Target sequence: MNQSEILEKVKAIVADQLSVDPEKVVPEASFAEDLNADSLDSVELIMALEEEFGVEIPDEEAEKLKTVQDVLDFINNKVAA

Starting binder sequence: QVQLVETGGGLVQTGGSLRLSCKASGRTDITKTTGWFRQAPGKERDFVAKIIWIDGTTTYADSVKGRFTISRDNASNMVYLLMNNLKPEDTAVYYCAAAAIPVRHSDSEILYSYWGQGTQVTVSS

The predicted pose of the binder on its target:
């Protein structure tokens, strides 16, 4: 899966899970501030990402994922191996 | 991994009915949404219907509302698509697909990671 495909899938997941316009899901967007995710939304989003990409995101790593770009960076790092 | 196998396709007259079945096996505990898509010759693959396993919520494409019904049997890991009042434009290969998440708002196939091989439905005039 290349980076363009990862971006498209992450945007689709985030937009669907947070019920926002996909065009608002840009790399610089903050989940809490720009996409209005609350703590339950954040937990469910992390679970969706783990299941979709087949990765584990421990709590301490999940706390670092504040923006869409943070998620892209994390996933790109995990799937590049 | 999850394996999906579609059955129930075939040839039917305009106005007729068919019921497609999708049997899931393997790691079925990781599938949260099952959907049906279809692809007519020379066309893009289009959303038909989906069902979310946890609460049974169903969604249909406008072109099939009132004619098609998606349902599930939790005990057998089966999902069905009952297609009534079939029309020639319903002719397509029908695919069962599964997503690892509850797909709430999107009809895009990008969220579905597991796909069956497809079953042909042909509606004659």
């Amino acid at each position: 899966m290349n980076q363009s495909e990862i971006l498209e899938k992450v945007k689709a997941i985030v937009a669907d899970q947070l019920s926002v316009d996909p065009e608002k899901v840009v790399p610089e967007a903050s989940f809490a501030e720009d996409l209005n995710a609350d703590s339950l939304d954040s937990v469910e989003l992390i679970m969706a990402l783990e299941e979709e990409f087949g990765v584990e995101i421990p709590d301490e790593e999940a706390e670092k994922l504040k923006t869409v770009q943070d998620v892209l960076d994390f996933i790109n790092n995990k799937v590049a191996a | 991994q999850v394996q999906l196998v579609e059955t129930g396709g075939g040839l039917v007259q305009t106005g007729g009915s068919l019921r497609l079945s999708c049997k899931a096996s393997g790691r079925t505990d990781i599938t949260k949404t099952t959907g049906w898509f279809r692809q007519a010759p020379g066309k893009e693959r289009d959303f038909v219907a989906k069902i979310i396993w946890i609460d049974g919520t169903t969604t249909y494409a406008d072109s099939v509302k009132g004619r098609f019904t998606i349902s599930r049997d939790n005990a057998s890991n089966m999902v069905y698509l009952l297609m009534n009042n079939l029309k020639p434009e319903d002719t397509a290969v029908y695919y069962c697909a599964a997503a690892a998440i509850p797909v709430r708002h999107s009809d895009s196939e990008i969220l579905y990671s597991y796909w069956g091989q497809g079953t042909q439905v042909t509606v004659s005039s």

The target is the acyl carrier protein of Thermosynechococcus vestitus, and the binder is a nanobody, numbered sequentially along its chain rather than by an antibody scheme. The site is mostly helical and rich in acidic residues, with target D16, E51 and E52 alongside the nonpolar A12, I13 and A48. The starting nanobody meets it almost entirely through CDR3, apart from a salt bridge between K32 of CDR1 and target E51. All structures and effects on binding described here are computed, not measured. Each design is compared with its parent, the best design up to that point.

## Design 1: I101F

In CDR3, I101 rests against target I13 and A48. Replacing it with phenylalanine is predicted to strengthen binding, and this design becomes the parent. The ring keeps both contacts and also reaches target E52. Its broader surface probably outweighs two losses elsewhere: the K32 salt bridge and the packing of binder H105 against target D16.

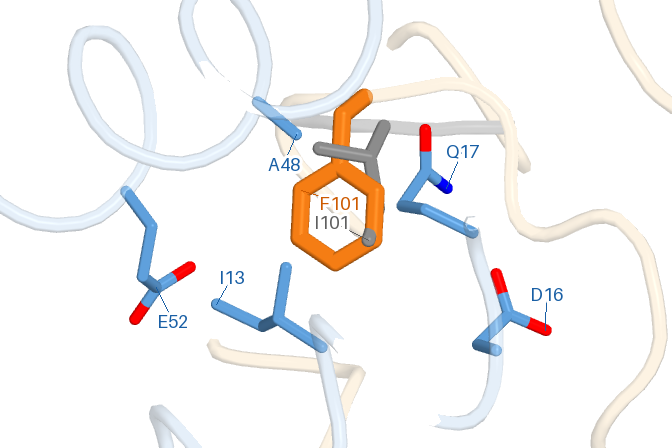
I101F is shown with the old side chain in gray, the new one in orange, and target I13, D16, Q17, A48 and E52 in blue. Each close-up shows one of several predicted models, with close polar atoms joined by dashes; only those that persist from model to model count as bonds in the text.

## Design 2: S106R

S106, further along CDR3, touches target D16 and hydrogen-bonds to it through the binder's backbone. Arginine here is predicted to be harmful, so the parent stays. The new residue keeps those contacts, reaches target A15 and P22, and bonds to the backbone of target V20. The added contacts do not explain the result, though accommodating the broad guanidinium group may carry a cost.

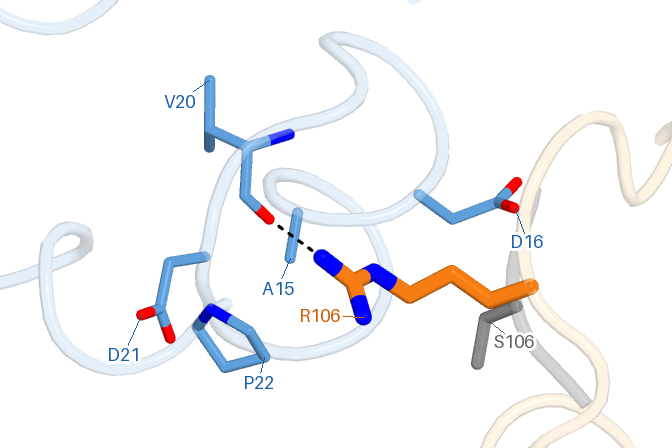
S106R is shown beside target A15, D16, V20 and P22.

## Design 3: A100G

The methyl group of CDR3 residue A100 lies against target E51, and glycine removes it. The replacement is predicted to weaken binding and is not kept. Little contact with E51 remains, and binder S113 loses a hydrogen bond to target K9. Reduced packing and a more flexible loop could both contribute.

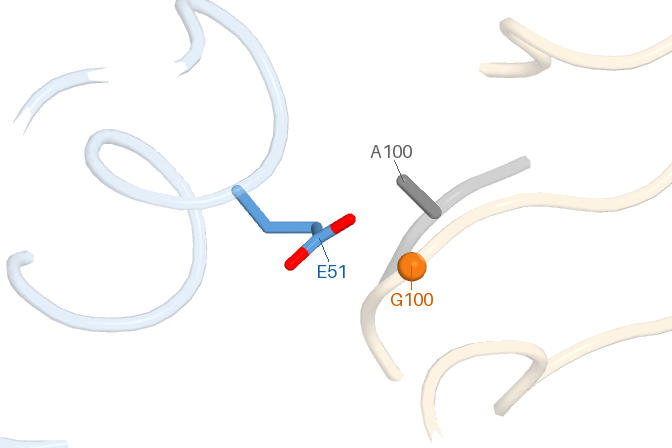
A100G is shown next to target E51.

## Design 4: L111F

Phenylalanine replaces L111, the CDR3 residue that sits against target A12, I13 and D16. Binding is predicted to weaken greatly, and leucine stays. The variant cannot be placed reliably on the target, so its contacts are unknown. One possibility is that the ring is too large for the space leucine fills.

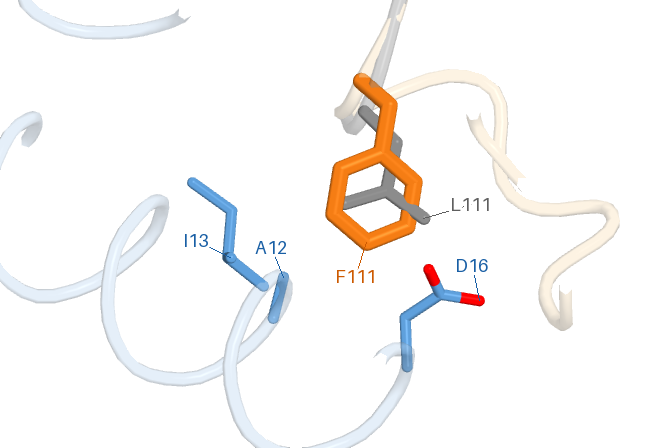
L111F is drawn with target A12, I13 and D16.

## Design 5: S106K

Lysine takes the place of binder S106, whose only partner is target D16. This is predicted to be helpful, making I101F+S106K the parent. K106 retains the D16 contacts, leans on target A15 and hydrogen-bonds to the backbone of target V20. A slender, positive chain plausibly suits this acidic neighbourhood. Charge cannot be the whole reason, since arginine shares it and fares worse than serine.

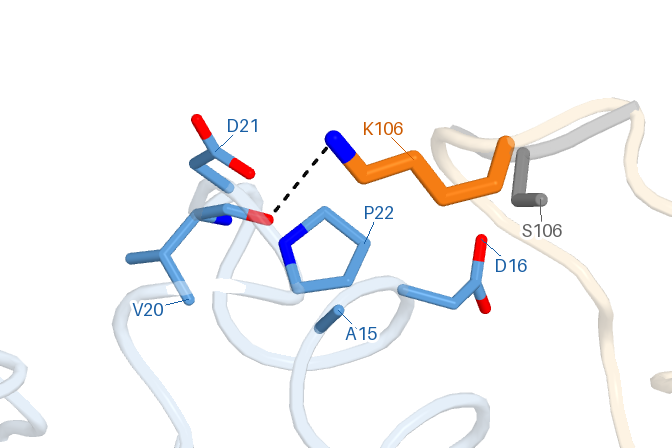
S106K appears with target A15, D16, V20 and D21.

## Design 6: F101Y

Tyrosine adds a hydroxyl to binder F101, whose ring contacts target I13, A48 and E52. The replacement is predicted to be harmless but to offer no clear gain, and the parent keeps phenylalanine. Y101 touches the same residues, which suggests that the ring does the work and the hydroxyl is simply tolerated.

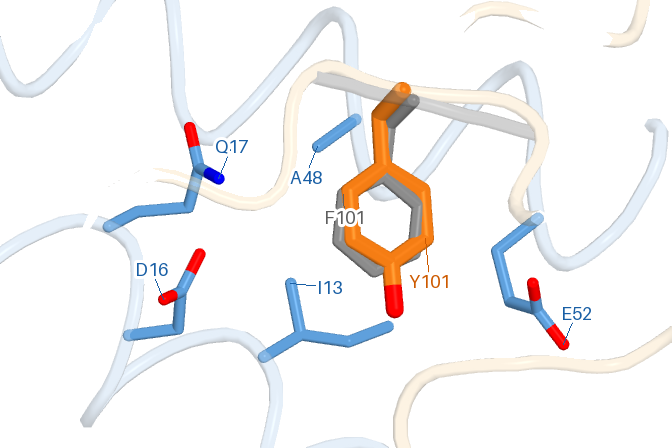
F101Y is shown among target I13, A48 and E52.

## Design 7: T31I

Isoleucine replaces T31, a CDR1 residue with no consistent target contact. It is predicted to be very harmful and is dropped. I31 makes no lasting contact either, while binder H105, which packs against target D16 in the parent, ceases to do so. The contacts explain little of so large an effect, and an indirect influence on CDR3 is only a possibility.

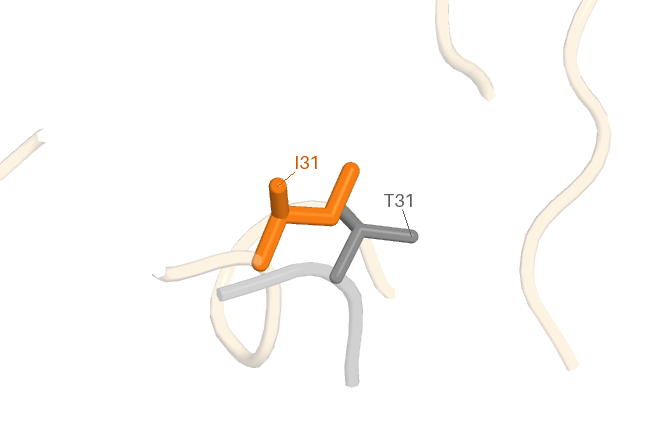
T31I is shown with no target residue near enough to draw.

## Design 8: I110A

In CDR3, I110 lies across target E8, K9 and A12 and makes a backbone hydrogen bond to K9. Shortening it to alanine is predicted to weaken binding, leaving the parent unchanged. The hydrogen bond survives but the packing disappears, so the larger nonpolar side chain appears to contribute by covering this stretch of helix.

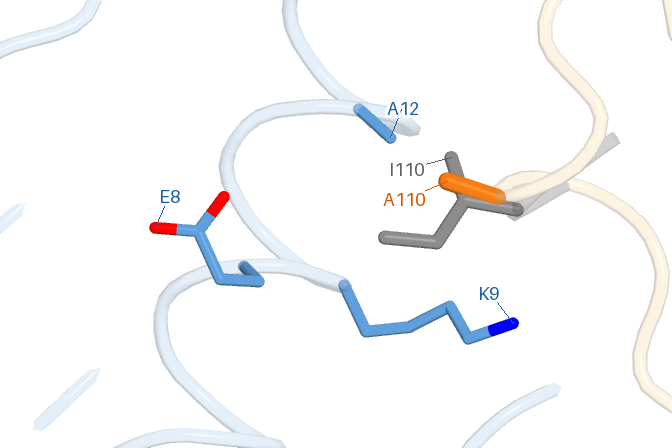
I110A is drawn beside target E8, K9 and A12.

## Design 9: A100S

Binder A100, in contact with target E51, gains a hydroxyl as serine. Predicted binding is essentially unchanged, and the replacement is not adopted. Serine touches E51 as alanine does and finds no new partner. It seems to preserve the small contact that glycine gives up.

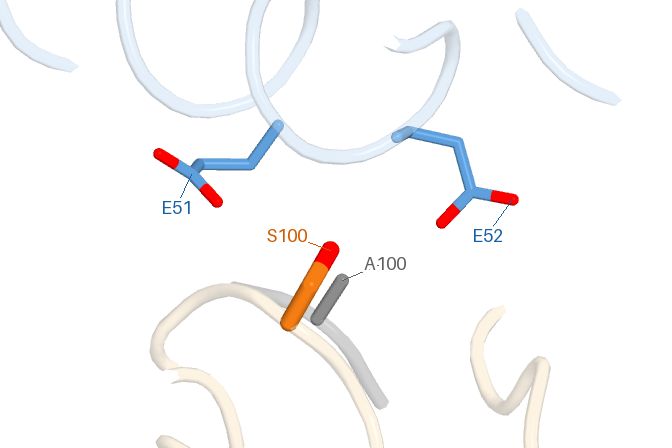
A100S is shown near target E51 and E52.

## Design 10: H105D

H105 of CDR3 rests on target D16 and S19, with its backbone bonded to D16. Aspartate is predicted to be harmful here, so histidine remains. D105 keeps only the backbone bond. Binder R104 gains contacts with target D16, Q17 and S19, but binder K106 loses its hold on target A15 and D16. The missing histidine packing and this rearrangement are likely causes, perhaps together with repulsion from D16.

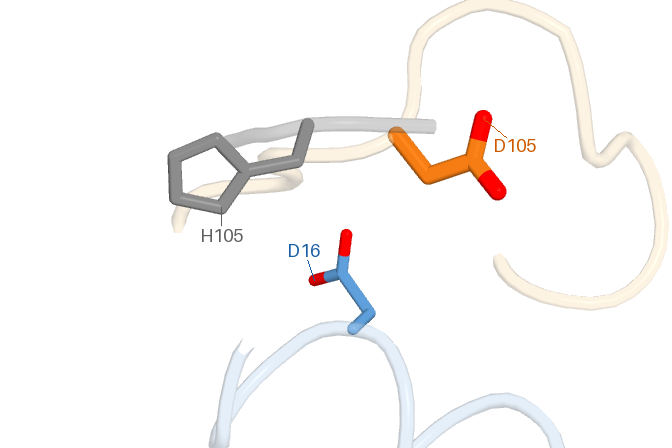
H105D is shown with target D16, the parent being overlaid on the new pose.

## Design 11: K106N

Asparagine replaces binder K106, which engages target A15, D16 and the backbone of V20. The design is predicted to bind more weakly and is set aside. N106 contacts only D16, much as serine does. It is probably too short to reach V20, and it also lacks lysine's positive charge.

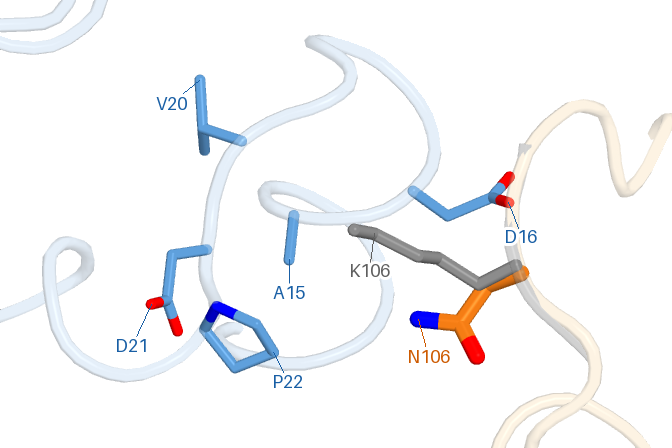
K106N appears beside target A15, D16 and V20.

## Design 12: H105N

Binder H105, packed against target D16 and S19, becomes asparagine. This is predicted to weaken binding sharply, and the parent stands. N105 keeps the backbone bond and adds a bond to the backbone of D16, but the packing is gone, as is the hydrogen bond from binder I110 to target K9. Because neutral asparagine fares even worse than aspartate, loss of the ring is a better shared explanation than charge.

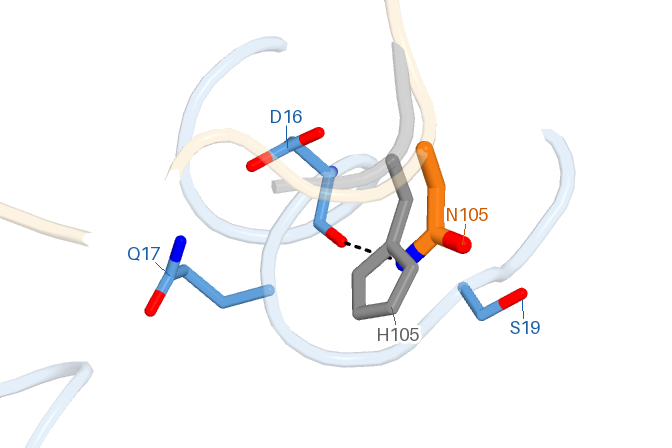
H105N is drawn with target D16, Q17 and S19.

## Design 13: L111I

Binder L111, against target A12, I13 and D16, is exchanged for its isomer isoleucine. The exchange is predicted to be severely harmful and is rejected. No dependable bound arrangement emerges from which to read contacts. Taken with L111F, the result suggests that this position depends on leucine's shape as well as its hydrophobicity.

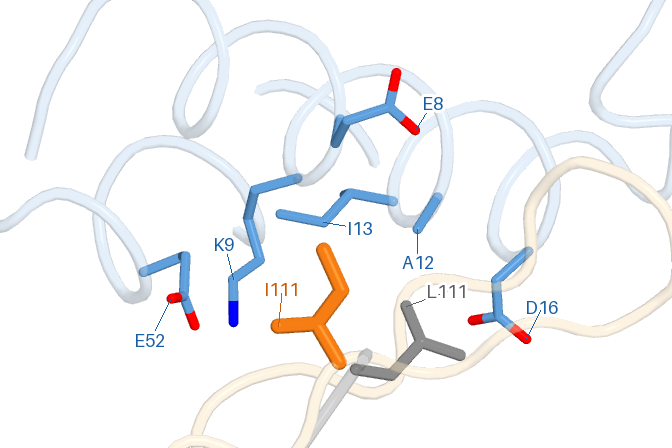
L111I is overlaid on the parent's pose, with target residues including A12, I13 and D16.

## Design 14: F101I

Binder F101, which touches target I13, A48 and E52, reverts to the starting isoleucine. A large loss of binding is predicted, so phenylalanine is retained. Isoleucine still meets I13 and A48 but no longer reaches E52. This mirrors the first design and supports the idea that the ring's wider coverage matters.

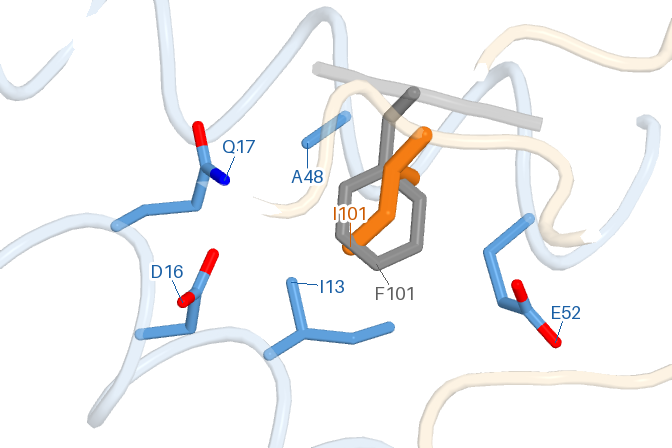
F101I is shown with target I13, A48 and E52.

## Design 15: K106W

Tryptophan replaces binder K106, the partner of target A15, D16 and V20. It is predicted to weaken binding and is not carried forward. W106 keeps all those partners, bonds to the backbone of A15 and also touches target P22, so lost contacts are not the explanation. Both tryptophan and arginine reach P22 and fall behind their parents, hinting that broad side chains fit poorly here.

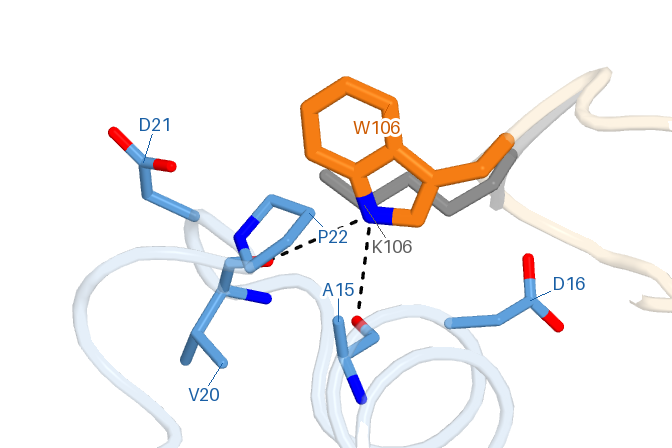
K106W is drawn among target A15, D16, V20 and P22.

## Design 16: A100K

Lysine replaces binder A100, whose sole contact is target E51. The replacement is predicted to strengthen binding greatly, and A100K+I101F+S106K becomes the parent. K100 still lies against E51 and adds a hydrogen bond to the backbone of target E52, although binder S113 loses its bond to target K9. The gain probably comes from the new bond and from placing a positive charge beside two glutamates.

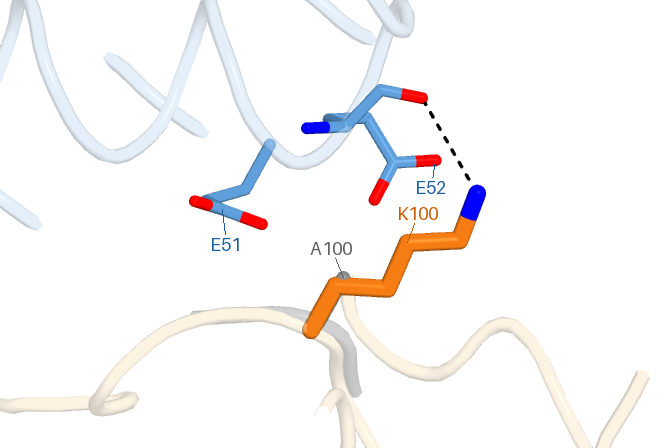
A100K is shown beside target E51 and E52.

## Design 17: P102Y

P102 of CDR3 hydrogen-bonds to target Q17 through the binder's backbone. Tyrosine in its place is predicted to be harmful, so proline stays. The bond persists, and binder K100 even gains packing against target E52. The contacts therefore leave the result unexplained, although proline's rigidity may help hold the loop in shape.

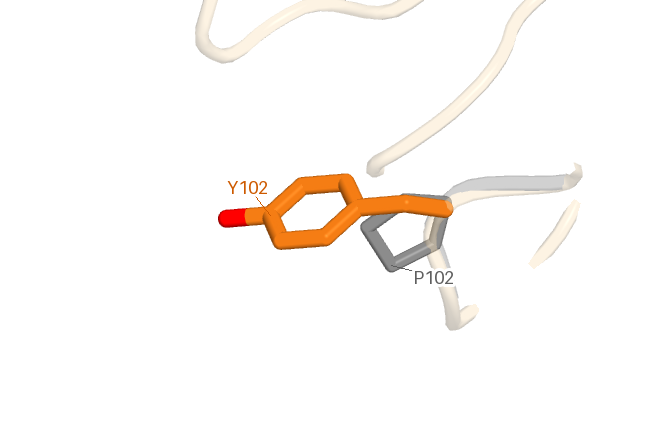
P102Y is shown without target residues, none being close enough to draw.

## Design 18: F101L

Leucine replaces binder F101 where it meets target I13, A48 and E52. Binding is predicted to weaken markedly, and the parent is kept. L101 touches I13 and A48 but trades E52 for target E51. Binder K100 shifts its packing the opposite way, and binder P102 loses its bond to target Q17. As with isoleucine, an aliphatic side chain seems unable to stand in for the flat ring.

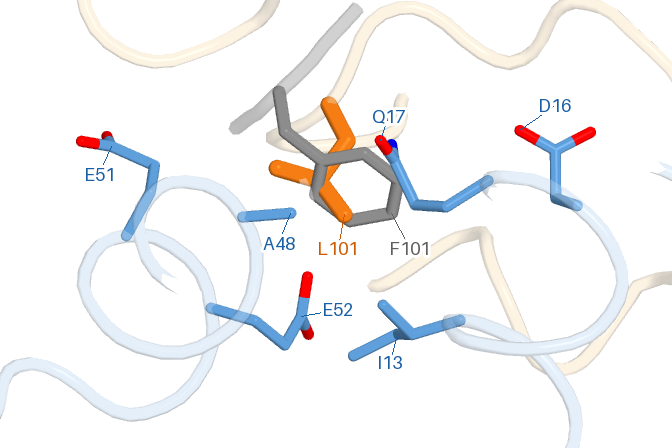
F101L appears with target I13, Q17, A48, E51 and E52.

## The resulting binder

The best design overall is A100K+I101F+S106K. Its interface is modelled with confidence, and it is predicted to bind far more strongly than the starting nanobody.

Final binder sequence: QVQLVETGGGLVQTGGSLRLSCKASGRTDITKTTGWFRQAPGKERDFVAKIIWIDGTTTYADSVKGRFTISRDNASNMVYLLMNNLKPEDTAVYYCAAAKFPVRHKDSEILYSYWGQGTQVTVSS

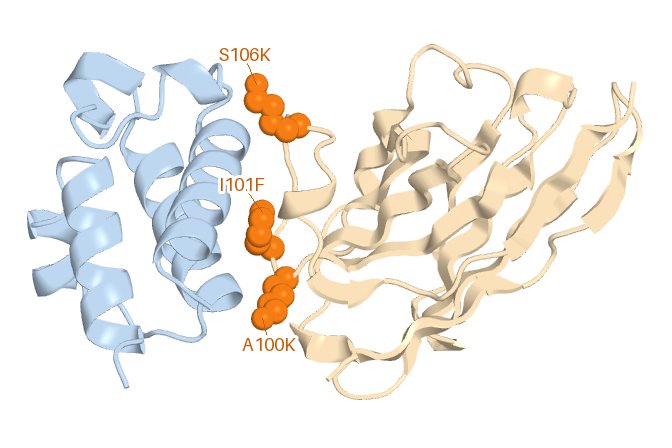
The whole final complex is shown with the target in pale blue, the binder in pale orange, and the side chains that differ from the start as orange spheres.

The predictions favor a CDR3 that covers the target's nonpolar A12, I13 and A48 with well-fitted side chains and places lysines near the surrounding acidic residues. For the nonpolar patch, they prefer an aromatic ring at binder position 101, either phenylalanine or tyrosine, and leucine at 111, with I110 extending the packing to target E8 and K9. Lysine is favored at binder position 100, beside target E51 and E52, and at 106, beside target D16 and V20, and in both places it hydrogen-bonds to the target's backbone. The backbone of binder residues 102 and 104 to 106 holds target Q17 and D16, and within this stretch proline at 102 and histidine at 105 are best retained.

In the binder, the predictions argue most strongly against isoleucine or leucine at 101, phenylalanine or isoleucine at 111, asparagine at 105, and isoleucine at 31, even though that position has no steady contact with the target. They also disfavor glycine at 100, tyrosine at 102, aspartate at 105 and alanine at 110. At 106, short side chains do less well than lysine, and so do bulky ones despite touching more of the target, so the predicted preference there is for a long, slender, positive side chain.